Side-chain changes in a nanobody designed against a bacterial stress response protein

The target is a stress response protein from Enterobacteriaceae, or possibly one domain of it. The site spans strand residues, neighbouring loops and a small helical patch.

Target sequence: MQKKMTVDFANTMHDGASVSLRGNLISHKGEDRYVFRDKSGEINVVIPAAVFDGREVQPDQMINISGSLDKKSAPAVVRVTHLQK

Starting nanobody (VHH) sequence: QVQLQESGGGLVMTGGSLRLSCAVSGRNASRLDMAWFRQAPGKEREFVSGMSWNGVLKYSADSVKDRFTISRDKTKNTVYLQMNSLKPEDTAVYYCAALSEDVTFYEIKAEDVKYWGQGTQVTVSS

A model of the two together, with the target as the first chain:
């Protein structure tokens, strides 16, 4: 099982790094873009509809996400490939 | 440029159910994050339930969490509020609302609303 890291640590990693986070999906920024938050901070995430797979989330519900860090543009985003409630 | 038209309000007995509908029309109507608000006499307009455009992110006020469900039919561009186990304190004018971008879903406020509907009255009798 992949170890969960914090948002602030994920932000220090290289472009393309694999990240695994636990926190809350707190905002929608349009299309597939969201803000993800844990106790250490916030990070932008891209979560395609297929990754949700018909599931719903609430902003007060802790979820696990994993994917890759994309630092090619500012601000960095996590491109999520797996989501677990 | 976006129009919201509510329907489905009326008089219902305590413990009853109603389904409110909100027809959404205009440019990019299917891509709007949506919410329901309500306003009881003498009170401020308060958040009831909201959802992201794709239905994935949903949040409801604690007072209605187990009784009200927001949903959307994208093919009809219609947003619903299913209200079950209604109580006299649910009596209010209910408003469909289209939200601005970049809204914090655990803290949806009237300031976050870009377009309001006209409102529909729900009255819950004893």
């Amino acid at each position: 099982m992949q170890k969960k890291m914090t948002v602030d640590f994920a932000n220090t990693m290289h472009d393309g790094a694999s990240v695994s986070l636990r926190g809350n999906l707190i905002s929608h920024k349009g299309e597939d873009r969201y803000v993800f938050r844990d106790k250490s901070g916030e990070i932008n995430v891209v979560i395609p509809a297929a990754v949700f797979d018909g599931r719903e989330v609430q902003p007060d519900q802790m979820i696990n996400i994993s994917g890759s860090l994309d630092k090619k543009s500012a601000p960095a985003v996590v491109r999520v490939t797996h989501l677990q409630k | 440029q976006v129009q919201l038209q509510e329907s489905g309000g009326g008089l219902v007995m305590t413990g009853g159910s109603l389904r409110l509908s909100c027809a959404v029309s205009g440019r990019n109507a299917s891509r709007l994050d949506m919410a329901w608000f309500r306003q009881a006499p003498g009170k401020e307009r308060e958040f009831v339930s909201g959802m992201s455009w794709n239905g994935v992110l949903k949040y409801s006020a604690d007072s209605v969490k187990d009784r009200f469900t927001i949903s959307r039919d994208k093919t009809k561009n219609t947003v619903y509020l299913q209200m079950n186990s209604l109580k006299p304190e649910d009596t209010a004018v209910y408003y469909c609302a289209a939200l601005s971008e970049d809204v914090t879903f655990y803290e949806i406020k009237a300031e976050d609303v870009k377009y309001w509907g006209q409102g529909t009255q729900v009255t819950v009798s004893s």

Numbering is sequential along each chain and follows no antibody scheme. At the start, the binder's CDR1 meets target His28, CDR2 reaches from there to the target's Glu56–Pro59 loop, and CDR3 lies along the target strand bearing Ile26. All structures and binding outcomes here are computed predictions, untested by experiment. Each step changes the parent sequence, meaning the best design so far, and is judged against it.

1. Does p.Phe105Arg impair binding to the target? Yes, predicted binding is severely impaired. In the parent sequence, CDR3 residue Phe105 forms a backbone hydrogen bond with target Ile26. With arginine, the binder cannot be placed reliably, so no new contacts are available to explain the loss.

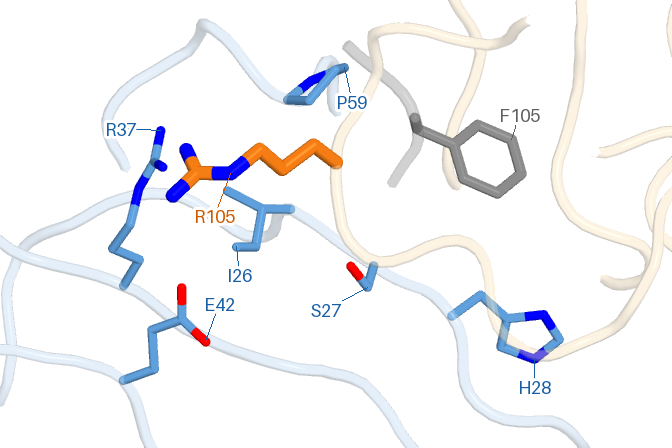
The p.Phe105Arg variant is laid onto the parent's pose near target Ile26, Arg37 and Pro59, with the old side chain gray, the new one orange and target residues blue. Only one of the repeated predictions is pictured each time, with dashes for its possible hydrogen bonds; a bond that most other predictions lack is treated as absent in the text.

2. Is p.Val56Trp likely to strengthen binding? Yes, likely, and it enters the parent sequence. In CDR2, valine rests against target Phe52. Tryptophan also reaches target Ala49, Gly54 and Arg55 while keeping the backbone bond to target Val57. Its broad ring presumably covers this patch more fully, though hydrogen bonds elsewhere also shift.

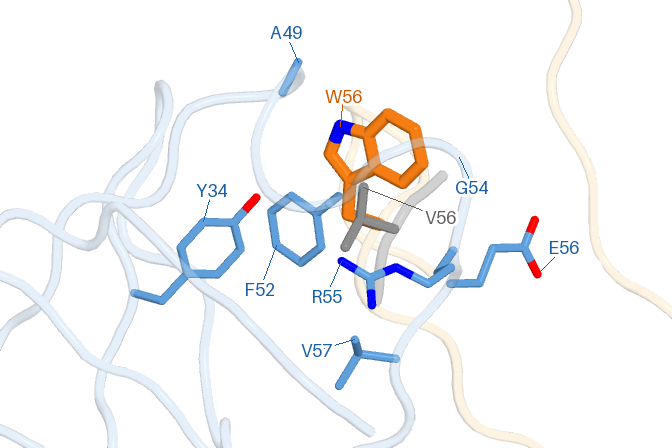
The p.Val56Trp change is shown with target Ala49, Phe52, Gly54, Arg55 and Val57.

3. Can you tell whether p.Tyr106Arg damages the interface? Yes, binding likely suffers. CDR3's Tyr106 lies against target Ile26, Arg37 and Pro59 and hydrogen-bonds to that arginine. The replacement touches only target Pro59 and Asp60, and its charge may suit this partly nonpolar surface poorly.

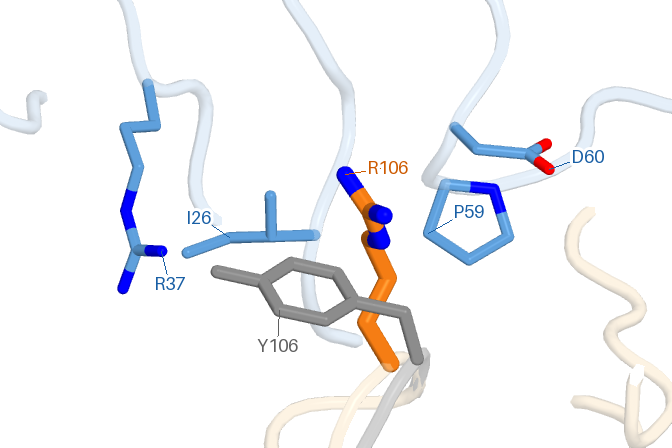
The p.Tyr106Arg change is shown with target Ile26, Arg37, Pro59 and Asp60.

4. Does p.Phe105Leu impair binding? Yes, the predicted loss is large. Leucine keeps the backbone bond to target Ile26 but loses the contact that phenylalanine now makes with target Pro59. Being hydrophobic is apparently not enough here.

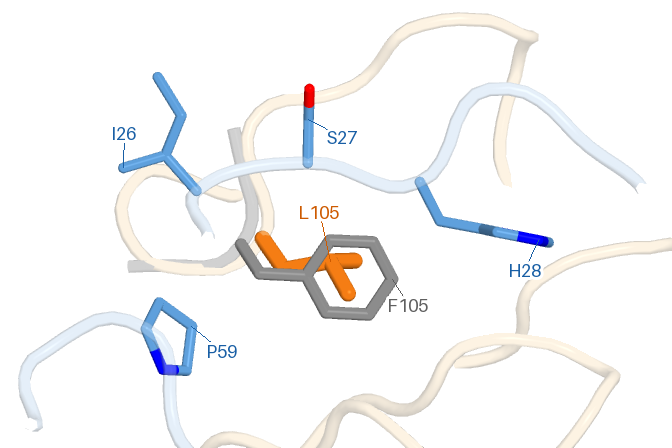
The p.Phe105Leu change is shown with target Ile26 and Pro59.

5. Is p.Gly55Asp + p.Tyr106Asp likely to strengthen binding? No, it probably weakens it greatly. In the parent sequence, Gly55 grazes target Glu56, and Tyr106 covers target Ile26, Arg37 and Pro59. The variant has no dependable modelled arrangement. Repulsion from the target's acidic loop is plausible, but neither change can be blamed alone.

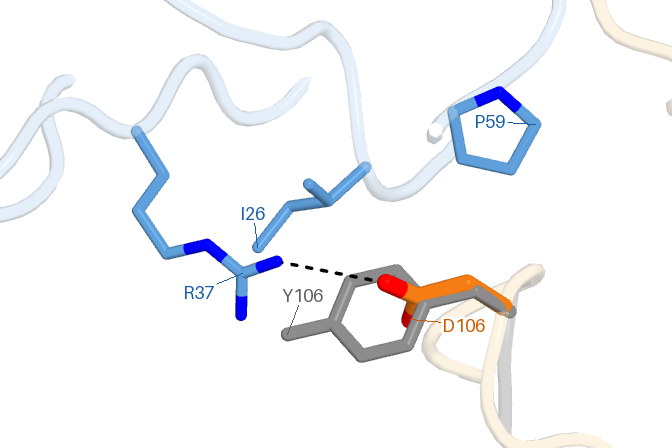
The p.Tyr106Asp change is shown with target Ile26, Arg37 and Pro59.

6. Would you say p.Val103Met damages the interface? Yes, binding likely suffers badly. This CDR3 valine only skims target Ile26, Ser27 and His28. Methionine skims just Ser27, while binder Leu57 gains contact with target Tyr34. These small differences do not explain the loss.

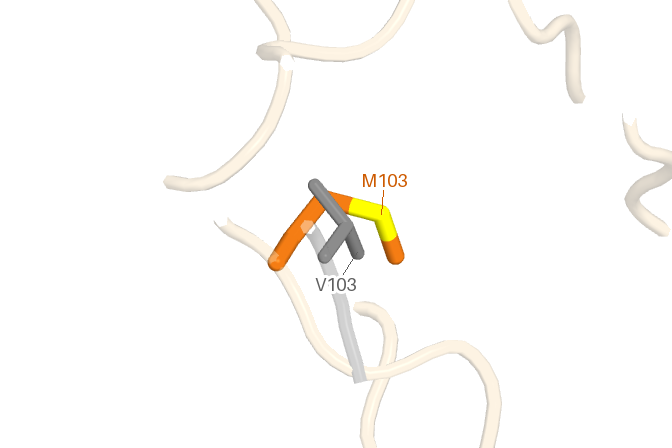
The p.Val103Met change is shown with no target residue close enough to draw.

7. Does p.Thr104Ile + p.Tyr106Leu impair binding? No, it improves predicted binding, and both changes are kept. Binder Ile104 settles against target Ile26, which threonine only brushed. Binder Leu106 gives up target Ile26 and Arg37, keeps Pro59 and adds Asp60. The two aliphatic side chains may share the surface that tyrosine covered, though their contributions cannot be separated.

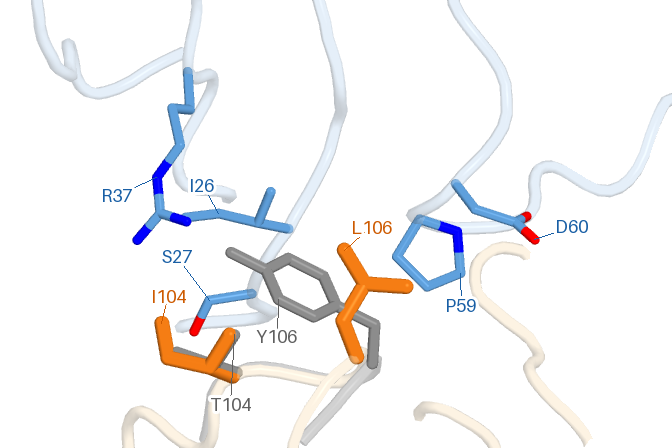
The changes p.Thr104Ile + p.Tyr106Leu are shown with target Ile26, Arg37, Pro59 and Asp60.

8. Is p.Arg31Lys likely to strengthen binding? No, it is probably neutral, and arginine stays. CDR1's Arg31 forms a salt bridge with target Glu31, whereas lysine finds no lasting partner. That bridge seems to contribute little.

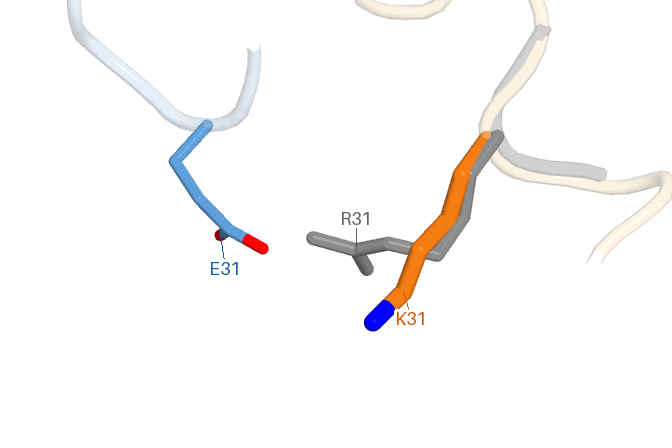
The p.Arg31Lys change is shown with target Glu31.

9. Can you tell whether p.Trp53Ser damages the interface? It likely benefits binding instead, and is carried forward. The CDR2 tryptophan presses on target His28. Serine hardly reaches that histidine, but binder Asn54 gains a hydrogen bond to it. Removing bulk may let the neighbour make this polar contact.

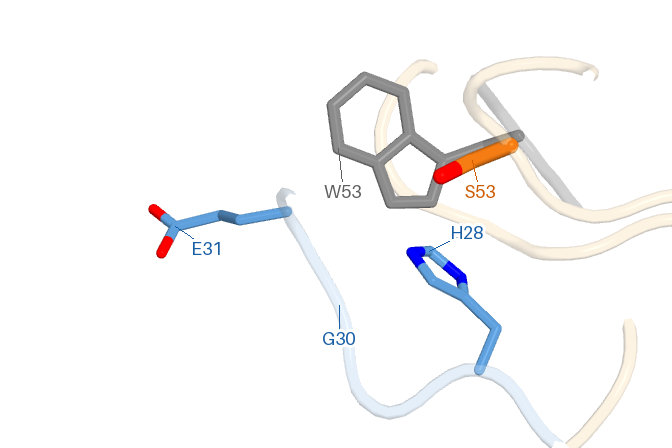
The p.Trp53Ser change is shown with target His28, Gly30 and Glu31.

10. Does p.Ser53Tyr + p.Leu57Val impair binding? Yes, predicted binding falls sharply. Tyrosine contacts target His28 and Gly30 and bonds to the target's Glu31 backbone, but binder Asn54 loses its bond to His28. Binder Leu57 spans target Leu25, Ser27, Val57, Gln58 and Pro59, whereas the shorter valine meets only target Tyr34. CDR3 contacts shift too, and either change could be responsible.

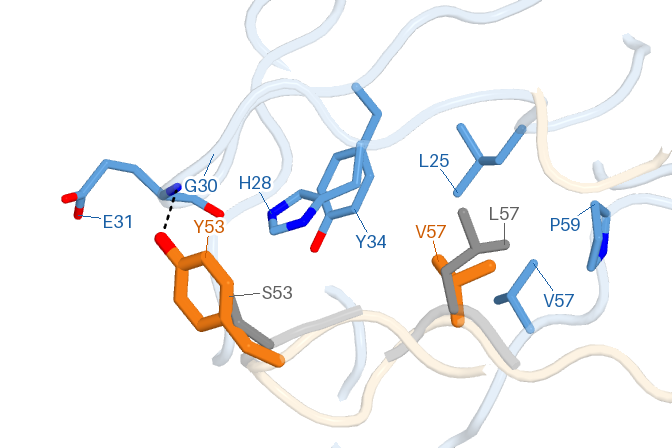
The changes p.Ser53Tyr + p.Leu57Val are shown with target Leu25, His28, Glu31, Tyr34 and Pro59.

11. Is p.Asp33Arg likely to strengthen binding? No, it probably weakens it greatly. CDR1's Asp33 sits against target His28 and hydrogen-bonds to it. Arginine merely grazes target His28, Lys29 and Gly30, and a salt bridge from binder Arg31 to target Glu31 does not compensate. A short hydrogen-bond acceptor appears to suit the histidine better than a long cation.

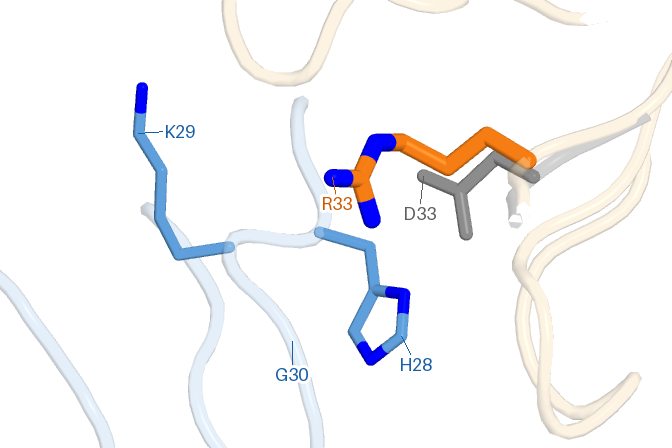
The p.Asp33Arg change is shown with target His28, Lys29 and Gly30.

12. Would you say p.Leu106Ile damages the interface? No, binding likely holds, though the parent sequence keeps leucine. Both isomers rest on target Pro59 and Asp60, suggesting that this spot tolerates either branching pattern.

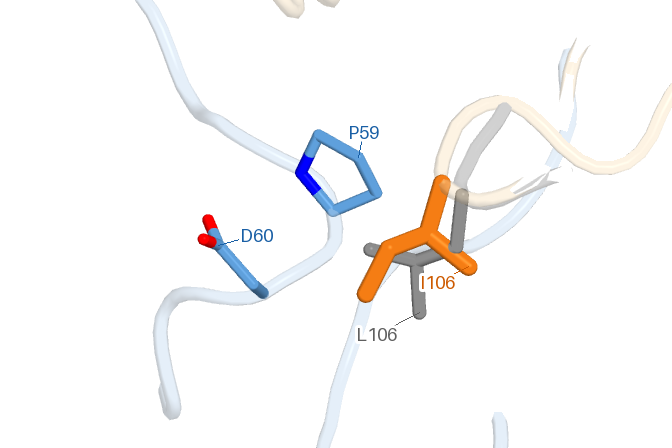
The p.Leu106Ile change is shown with target Pro59 and Asp60.

13. Does p.Trp56Gln + p.Leu106Phe impair binding? Yes, modelled binding is much poorer. Glutamine retains target Phe52 and the backbone bond to target Val57 but leaves Ala49, Gly54 and Arg55. Phenylalanine trades target Asp60 for Ile26. Binder Asn54 also loses its bond to target His28, and binder Leu57 loses target Leu25. Reduced coverage at position 56 is a plausible cause given step 2, but it is not isolated here.

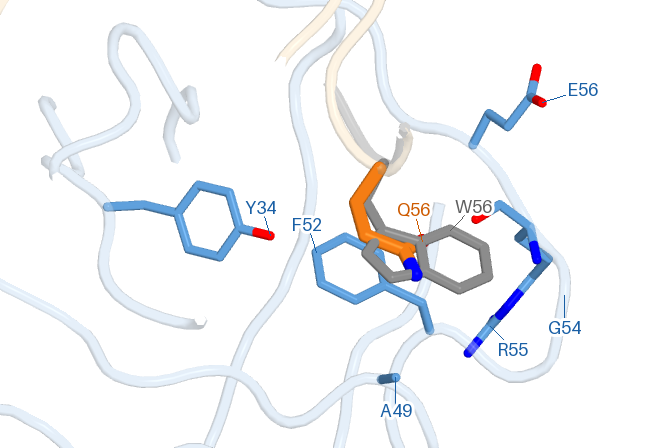
The p.Trp56Gln change is shown with target Ala49, Phe52, Gly54 and Arg55.

14. Is p.Gly55Pro likely to strengthen binding? No, it probably weakens it. Both residues make only glancing contact with target Glu56. However, binder Asn54 exchanges its bonds to target His28 and Tyr34 for one to Asp32, and binder Trp56 loses target Arg55. Rigid proline may distort a CDR2 turn that glycine accommodates.

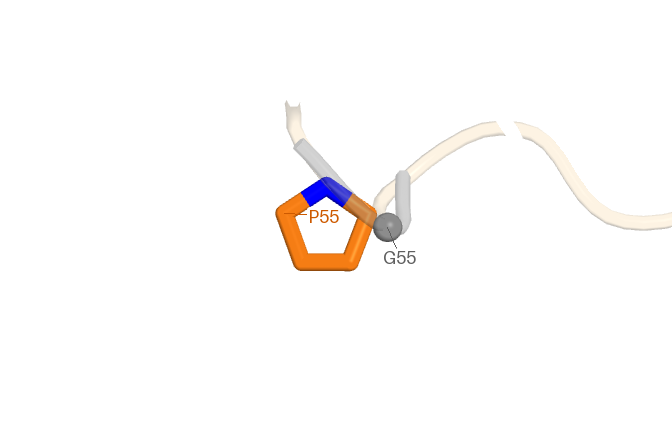
The p.Gly55Pro change is shown with no target residue close enough to draw.

15. Can you tell whether p.Asp102Thr damages the interface? Binding likely holds, and the parent sequence stands. CDR3's salt bridge from Asp102 to target Lys29 gives way to faint contacts. The binder also loses its Lys65 bridge to target Asp60 and its Ile104 contact with target Ile26. A new backbone hydrogen bond between binder Val103 and target Ser27 may offset these losses.

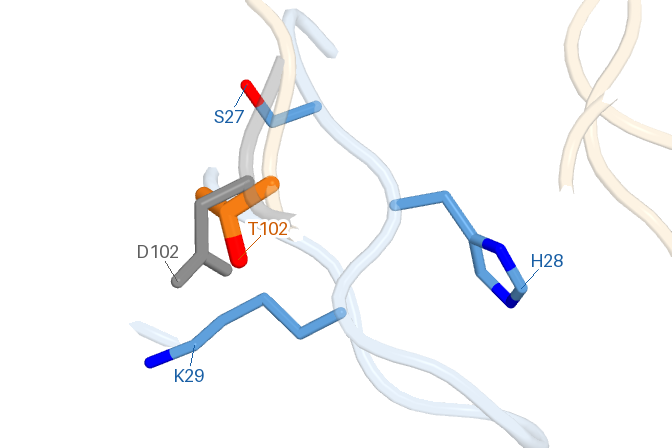
The p.Asp102Thr change is shown with target Ser27, His28 and Lys29.

16. Does p.Ser52Thr + p.Phe105Ser impair binding? Yes, severe impairment is predicted. Threonine preserves CDR2's contact with target His28, but binder Ser105 loses both target Pro59 and the backbone bond to target Ile26. Binder Asn54, Asp102 and Ile104 also lose interactions. Removal of the ring may be the cause, as in step 4, although threonine could contribute.

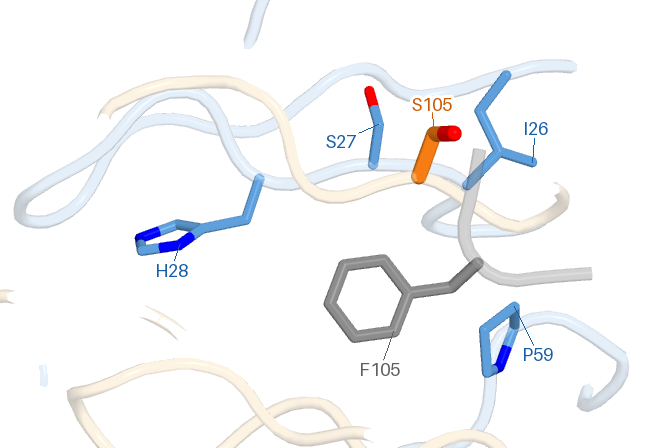
The p.Phe105Ser change is shown with target Ile26, Ser27 and Pro59.

17. Is p.Asp102His likely to strengthen binding? No, it is probably neutral, so aspartate stays. Histidine leans against target Lys29 in place of the salt bridge. Together with step 15, this suggests that the position needs no negative charge.

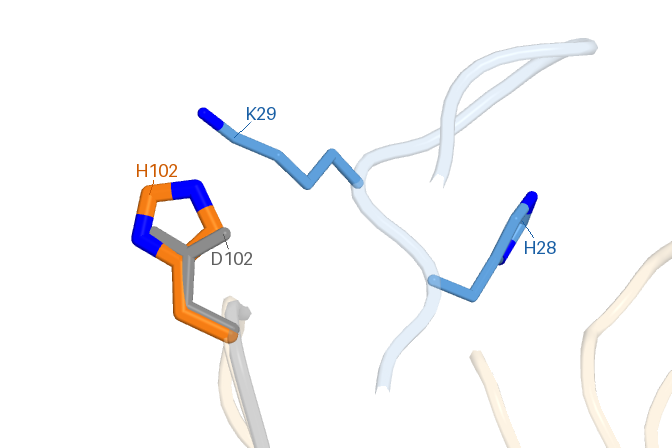
The p.Asp102His change is shown with target His28 and Lys29.

18. Would you say p.Tyr59Arg + p.Phe105Leu damages the interface? Yes, binding likely suffers. In CDR2, arginine keeps tyrosine's contact with target Pro59 but loses Asp60, while leucine this time retains both target Ile26 and Pro59. Despite some new contacts elsewhere, binder Leu57 leaves target Gln58 and Pro59, and binder Asp33 no longer presses on target His28. The cost may lie in this wider rearrangement, which cannot be assigned to either change.

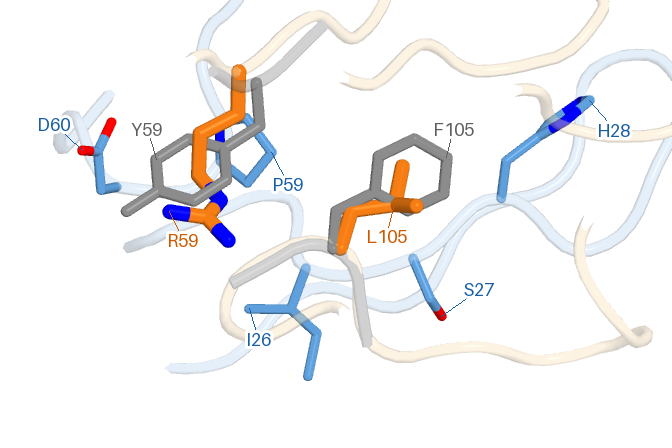
The changes p.Tyr59Arg + p.Phe105Leu are shown with target Ile26, Pro59 and Asp60.

The best design is the parent sequence reached in step 9, carrying p.Trp53Ser + p.Val56Trp + p.Thr104Ile + p.Tyr106Leu. Its interface is modelled with confidence, and its predicted binding is far better than that of the starting design.

Final sequence: QVQLQESGGGLVMTGGSLRLSCAVSGRNASRLDMAWFRQAPGKEREFVSGMSSNGWLKYSADSVKDRFTISRDKTKNTVYLQMNSLKPEDTAVYYCAALSEDVIFLEIKAEDVKYWGQGTQVTVSS

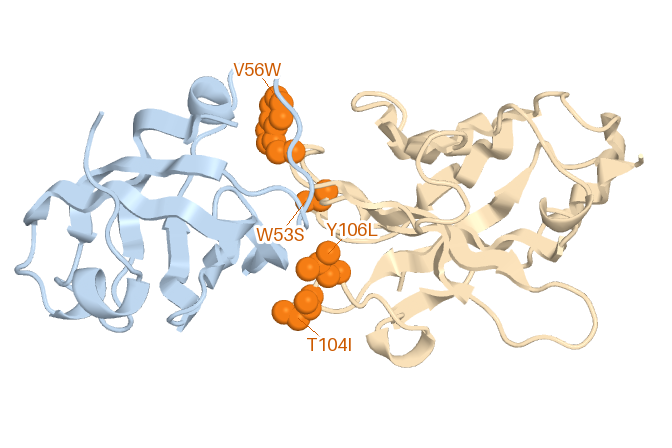
The whole final complex is shown with the target pale blue, the binder pale orange and the side chains that differ from the start as orange spheres.

Around target His28, the predictions favor compact polar binder residues: Asp33 and Asn54 for hydrogen bonds, with a small serine at 53. Along the target's helical patch and the following loop, they favor a broad aromatic at binder position 56, leucine at 57 and glycine at 55, with binder Trp56 and Lys58 bonding to the backbone of target Val57. Near target Ile26 and Pro59, they favor binder Phe105, Val103 and Tyr59, plus isoleucine at 104 paired with leucine or isoleucine at 106. Support for the choices at 57, 59 and 104 comes only from paired changes.

The salt bridges from binder positions 31 and 102 appear dispensable. The predictions argue against arginine at 33, 105 or 106, bulk at 53, proline at 55, methionine at 103 and loss of the aromatic ring at 105.